Student: The target is a lipid-binding hydrolase from Dyadobacter chenwenxiniae, and the site spans several strands and their neighbouring loops.

The target sequence is: MKKYLLFSMLMLILGGCEKDNLPDKMPEVYVYANVNGEKFRYEGEEDYFAENKPWVPQFQLGAFLSDFEGLAFSTEDALSGKSQTLKINSATFSDSRYTEYSSGDYSNAGKPTNGKCTITHADNYVVEGTFYFDVYDEDGYGNKKLSIKDGRFRVKYN

The binder, a nanobody numbered sequentially along its chain, starts as: QVQLQESGGGLVQAGDSLRLSCAASGRTPILKAMGWFRQAPGKEREFVAASSVFKYYADSVKGRFTISRNNAKNTVYLQMNSLKPEDTAVYYCVASGTYLIGGVYVEDAYDYWGQGTQVTVSS

Computed backbone of the complex, before any changes:
């Protein structure tokens, strides 16, 4: 059960005192997901990537909680600049115990993600959306499946 | 300072398999990307495979070579199956302290380079 108060407000700058208690704001950059029943929560500025380059016909997103714990995915097609649903071509996840899961890559056979990324907002600076996918042990060939569900993000291109 | 040491090279017949290993030693940072380049006699050095966020392969080795890692041992492997004479080269292990996305083909993206191991595939 997810519940959050999303609030954006123009505030006094520099030295101002705020008298109103505002709800916590959503972070400027976040990646959230449910990983086999456990929460993944990235809220940072440095340990993520969000790429939509004109010469790469894909959107790529990744966020890392540590040197080994993180998730990432790549779509089959590029962002259109509008709302759209994109198939996820490849994905990976590593947990805090450094157990690695992946899917087949676009250059190597392996089990498919069966995942999608739905873009709900995209402009020249930020992209927002949802996602889900499956990944597997043994470099994407194994039988141990990890399901990533309820993925949500807002990221700045970097 | 990081040192990369390749092993597993040698002389084999066409169709054989080899497995290259590369272990990182010294005061190693977390290596977020590891991979392989190769240089055949008289040719420019070329990308073979890398494991970072995703796994990447040169078109010439796709389906025949598989990259994998054991991060507990700071080691990357290249399983080379169905070897051909054109796979003859010195194979260099490479690593980066940063994640590489889409830039895996660029030599300057890699901070650390091994000395190379010779692979020779005869007809």

Tutor: Every structure and effect on binding here comes from computation, not measurement.

Student: The starting binder has no reliable pose, so its contacts are unknown. What does V53D/Y56W in CDR2 do?

Tutor: Predicted binding is reduced. This design has no reliable pose either, so contacts cannot explain why.

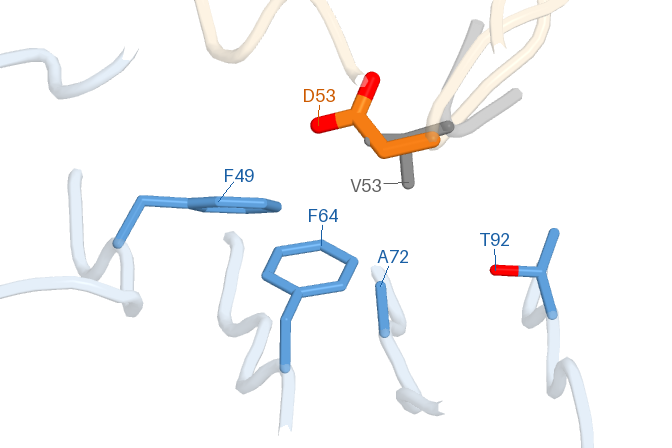
Binder change V53D, with the old side chain gray, the new one orange, and target F49, F64, A72 and T92 blue. Dashes in these pictures mark polar contacts in a single prediction; the discussion ignores those that don't recur across predictions.

Student: And K55L/Y57R/Y99W, spanning CDR2 and CDR3 of the starting binder?

Tutor: Predicted affinity is lower. The placement stays uncertain, and no single change can be blamed.

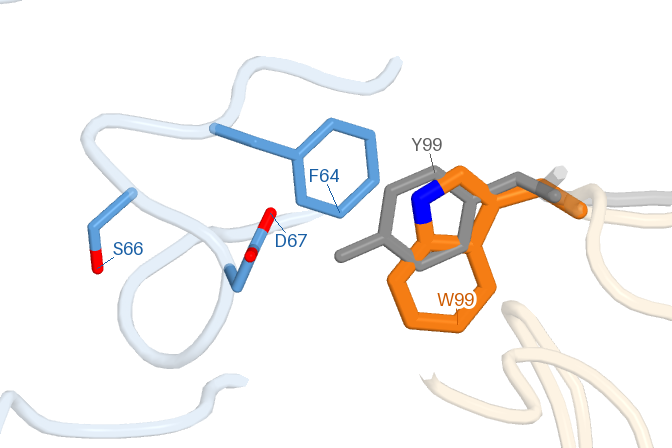
Binder change Y99W, with target F64, S66 and D67.

Student: What about Y57S alone, in CDR2?

Tutor: Predicted binding is improved, making this the current lead. A pose emerges in which S57 grazes target S107, too little contact to explain the gain.

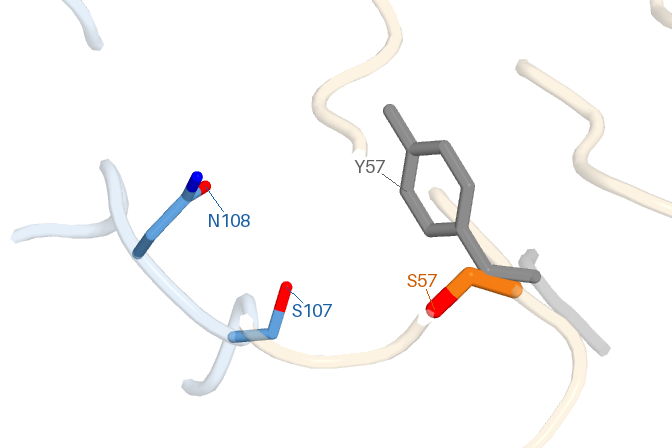
Binder change Y57S, with target S107 and N108.

Student: In that pose, CDR1's L31 brushes target F68, while V53 rests on target F49 and F64 and makes a backbone hydrogen bond to T92. How does L31F/V53F fare?

Tutor: It is much less likely to bind, by the model, and has no dependable pose. The added rings may crowd the interface, though their effects cannot be separated.

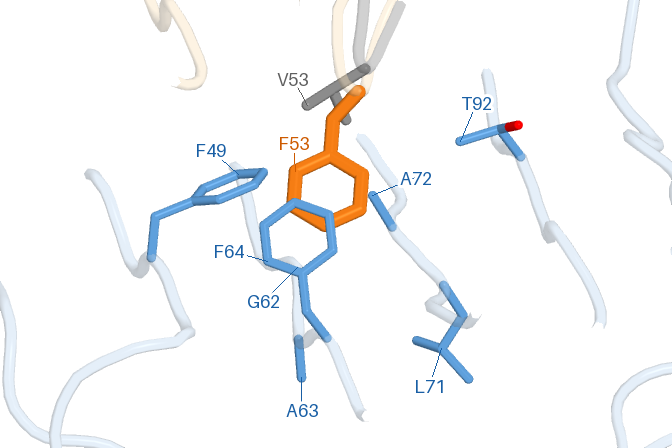
Binder change V53F, with target F49, F64, A72 and T92.

Student: What of L31Y/I101L/G102D? Besides L31's light touch, CDR3's I101 lies against target F49, and G102 has no lasting partner.

Tutor: Predicted affinity is much higher, and all three changes join the current lead. In a shifted pose, Y31 meets target F64 and hydrogen-bonds to D67, L101 contacts target F49 and Q60, and D102 forms a salt bridge with target K53. The new polar pairings plausibly anchor both loops.

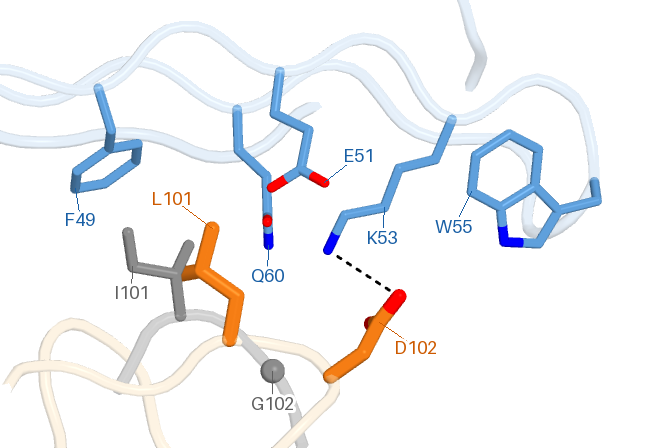
Binder changes I101L/G102D, with target F49, E51, K53 and Q60.

Student: Binder F54, in CDR2, nestles among target F49, Q60, A72, F73, S74 and S90, and binder Y99 also touches F49. What happens with F54Y/Y99T?

Tutor: Predicted binding is sharply reduced, with no trustworthy pose. An extra hydroxyl may fit poorly in F54's snug surroundings, or losing the ring at 99 may matter.

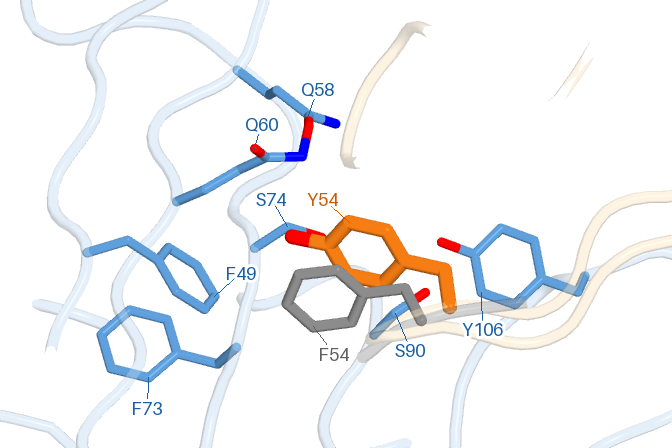
Binder change F54Y, with target F49, Q60, F73, S74 and S90.

Student: And Y31E, replacing the tyrosine that contacts target F64 and D67?

Tutor: Predicted affinity is far lower, and the pose becomes uncertain. A carboxylate would probably repel target D67 instead of donating a hydrogen bond.

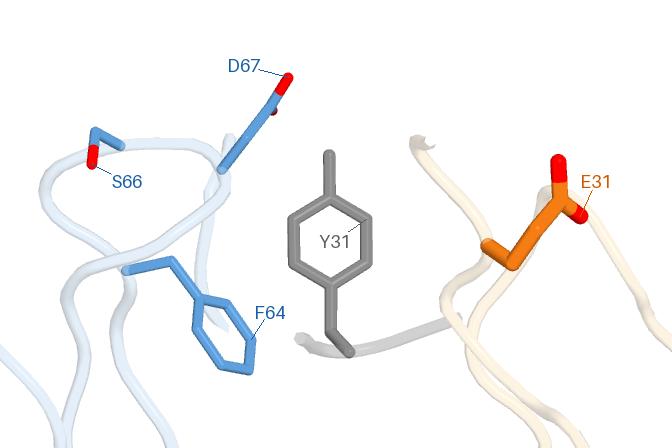
Binder change Y31E laid onto the earlier pose, with target F64, S66 and D67.

Student: Binder D102 pairs with target K53. What does D102L do?

Tutor: The modelled interface deteriorates greatly. Leucine touches target V56, but the salt bridge goes, as does binder K55's packing against target G104 and D105. Hydrophobic contact seems a poor substitute for the charge pair.

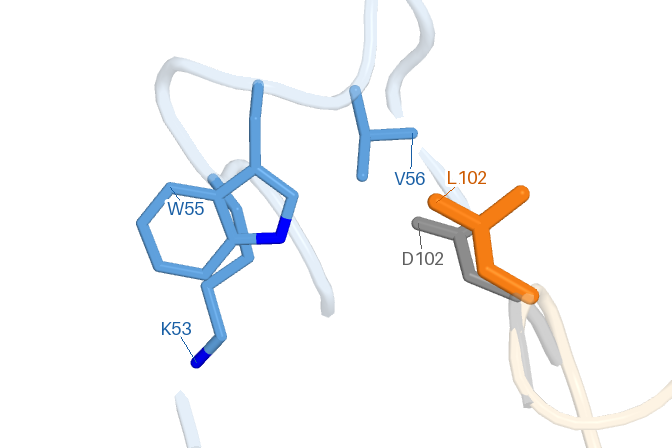
Binder change D102L, with target K53, W55 and V56.

Student: How about Y31P, again at the residue facing target F64 and D67?

Tutor: Predicted binding is reduced. Proline finds no stable partner, the pose moves, and binder I30 loses its backbone hydrogen bond with target D67. Extra packing by binder F54 apparently cannot make up for a loosened CDR1.

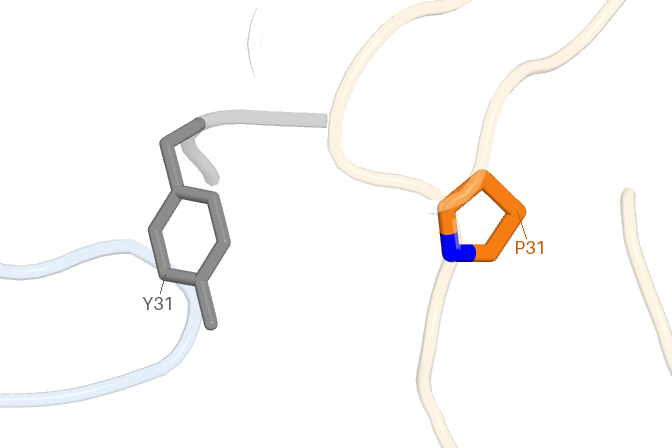
Binder change Y31P, with the old binder laid onto the new pose and no target residue near enough to draw.

Student: CDR1's P29 leans on target D67, and binder S57 now hydrogen-bonds to target D105. What comes of P29A/S57Y?

Tutor: It is less likely to bind, by the model. Y57 keeps that bond and lies against target D105 and Y106, but A29 makes no lasting contact, and binder R27 and I30 lose contacts as the pose shifts. Proline's rigidity may help shape CDR1.

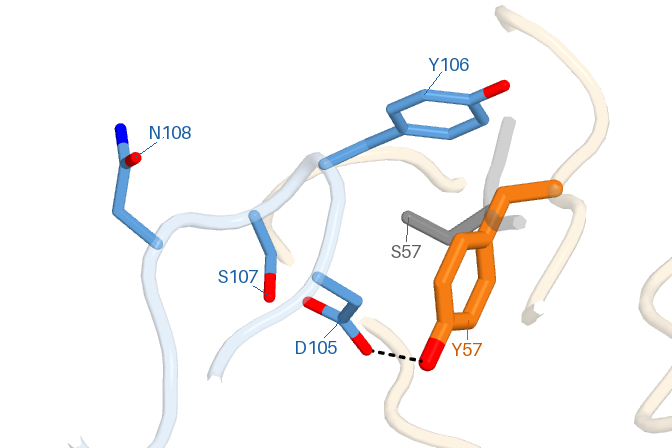
Binder change S57Y, with target D105, Y106, S107 and N108.

Student: Binder V53 sits against target F49. What about V53Y?

Tutor: Predicted affinity is much lower. Tyrosine reaches target F64 and A72, with a backbone hydrogen bond to T92, but the binder shifts, losing I30's bond to target D67 and F54's contact with target S90. The larger ring probably pushes other residues out of place.

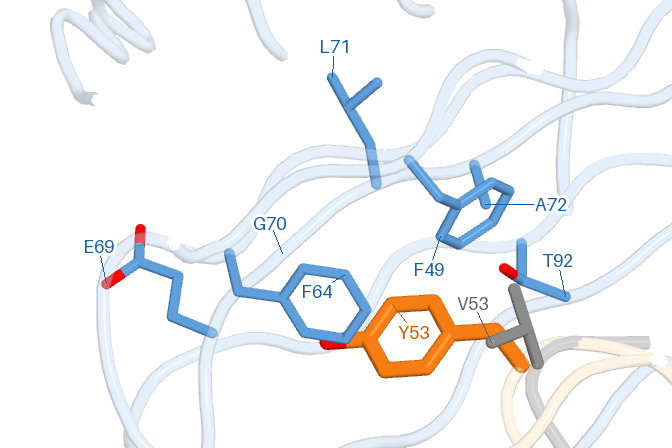
Binder change V53Y, with target F49, F64, A72 and T92.

Student: And Y31F/K55R/Y56V? Y31 contacts target F64 and D67, K55 touches target G104 and D105 and pairs with D139, and Y56 skims target Q60.

Tutor: The modelled interface deteriorates badly. In an altered pose, R55 hydrogen-bonds to the backbone of target S103 and D139, while F31 and V56 hold nothing steadily. Losing Y31's hydroxyl could contribute, but that change is not isolated.

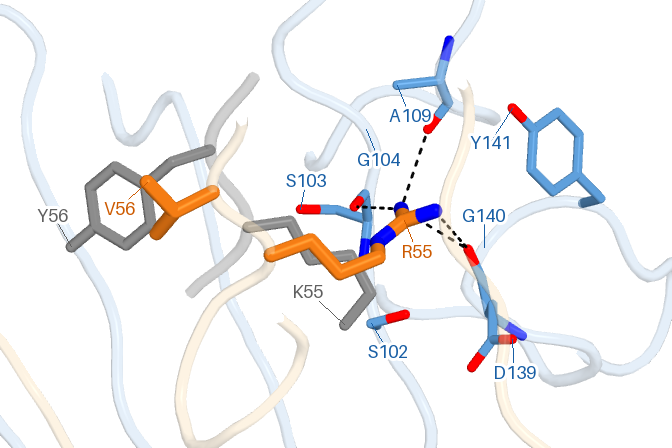
Binder changes K55R/Y56V, with target S103, G104 and D139.

Student: CDR1's R27 lies against target F68. What does R27K do?

Tutor: Predicted binding is essentially unchanged, so the current lead keeps R27. Lysine also rests on F68, suggesting either long side chain can serve.

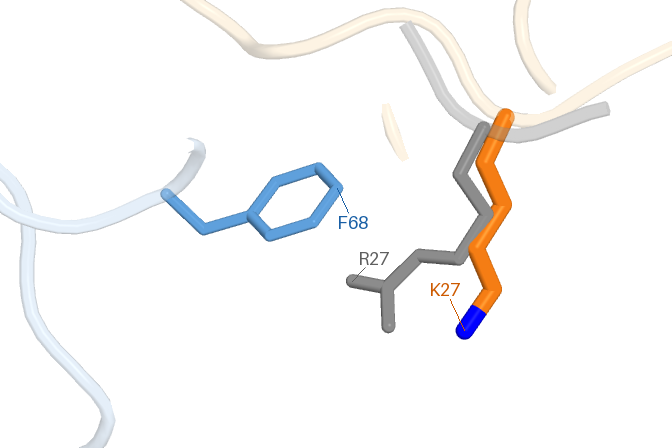
Binder change R27K, with target F68.

Student: What about Y31R/S57Y, where Y31 contacts target F64 and D67, and S57 bonds to target D105?

Tutor: The modelled interface improves, and this becomes the current lead. R31 packs against target F64 and D47 and forms salt bridges with D47 and D67. Y57 rests on target Y106 and hydrogen-bonds to its backbone. The pose shifts too: binder K55 trades target D139 for E138, and framework R69 pairs with target E100. Arginine seems well matched to the two aspartates, though both changes may contribute.

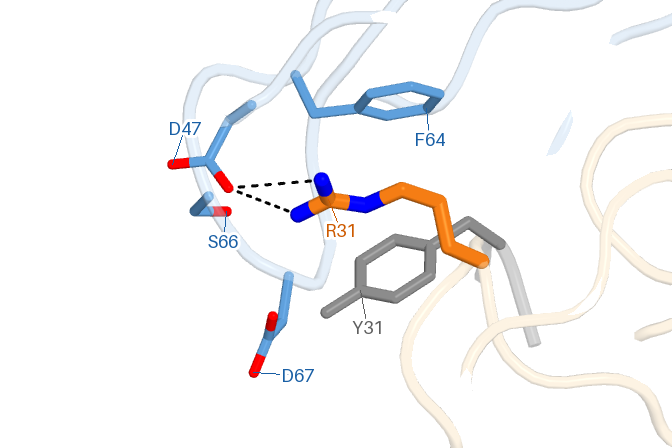
Binder change Y31R, with target D47, F64, S66 and D67.

Student: Now binder R27 touches target F68 and Y98, and P29 touches target D67 and F68. How does R27I/P29V fare?

Tutor: Predicted binding is greatly reduced. Neither new residue keeps a stable contact, and binder I30 loses its backbone bond with target D67. These branched side chains may lack the reach or shape the loop needs.

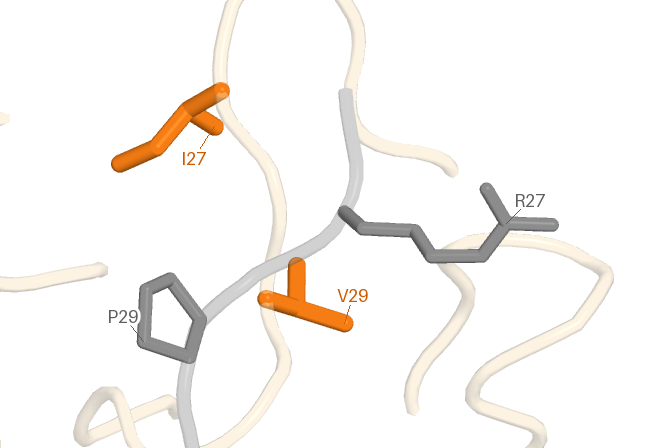
Binder changes R27I/P29V, with the old binder laid onto the new pose and no target residue near enough to draw.

Student: And R31L, replacing the arginine among target D47, F64 and D67?

Tutor: Predicted affinity is far lower. Leucine only brushes target F68, and binder R27 and P29 lose packing too. This single change suggests that R31's salt bridges help hold CDR1 in place.

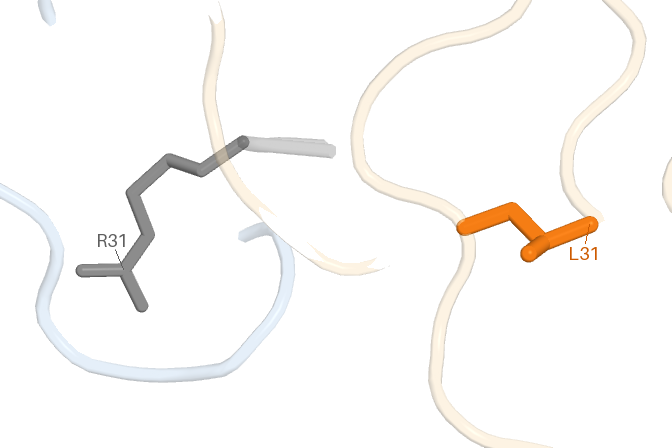
Binder change R31L, with the old binder laid onto the new pose and no target residue within drawing range.

Student: What about P29A/R31F? P29 lies on target D67 and F68, and R31 engages target D47, F64 and D67.

Tutor: By the model, it is much less likely to bind. The pose moves, and neither replacement holds a contact. Phenylalanine cannot pair with the aspartates, and alanine may loosen the loop.

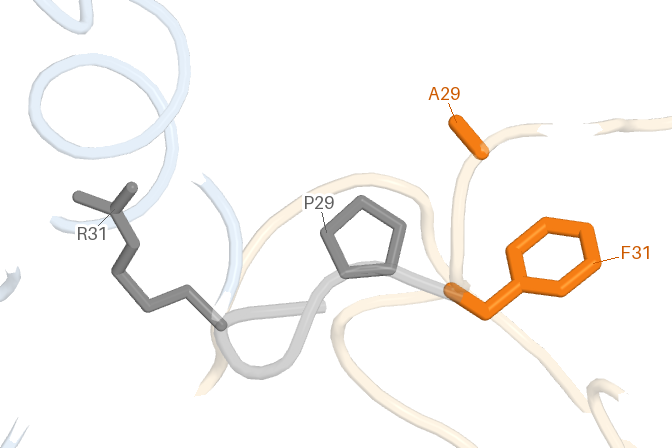
Binder changes P29A/R31F, with the old binder laid onto the new pose and no target residue close enough to show.

Student: Which design is best overall?

Tutor: The one made by Y31R/S57Y, with a confidently modelled interface and much higher predicted affinity than the start. Position 57 is tyrosine again, so its net changes are L31R/I101L/G102D.

Its sequence is: QVQLQESGGGLVQAGDSLRLSCAASGRTPIRKAMGWFRQAPGKEREFVAASSVFKYYADSVKGRFTISRNNAKNTVYLQMNSLKPEDTAVYYCVASGTYLLDGVYVEDAYDYWGQGTQVTVSS

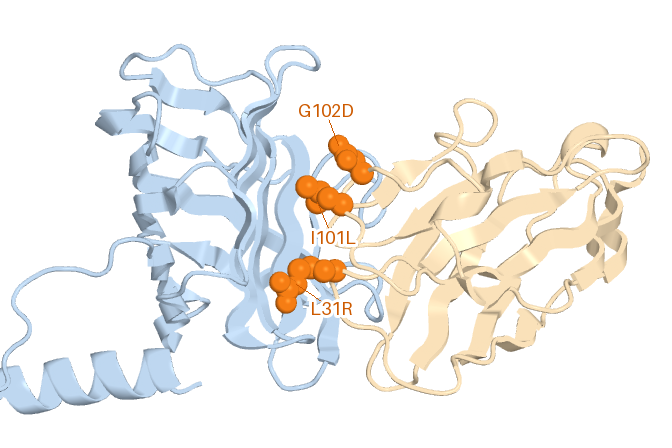
The whole final complex, with the target pale blue, the binder pale orange, and side chains that differ from the start as orange spheres.

Student: So what does this target want from a binder?

Tutor: The predictions favor hydrophobic packing ringed by complementary charges. Binder V53, F54 and L101 gather around target F49. Arginine at binder position 31 pairs with target D47 and D67, and aspartate at 102 with target K53, while binder K55 and R69 meet target E138 and E100. In CDR1, they favor a long side chain at 27, proline at 29, and I30's backbone bond to target D67. Binder position 57 can take serine or tyrosine, depending on the other changes.

They disfavor an acid, proline or purely hydrophobic side chain at binder position 31, a bulky ring at 53, and leucine in place of the acid at 102. Keeping F54 and Y99 also looks prudent, although the evidence covers only changing both together.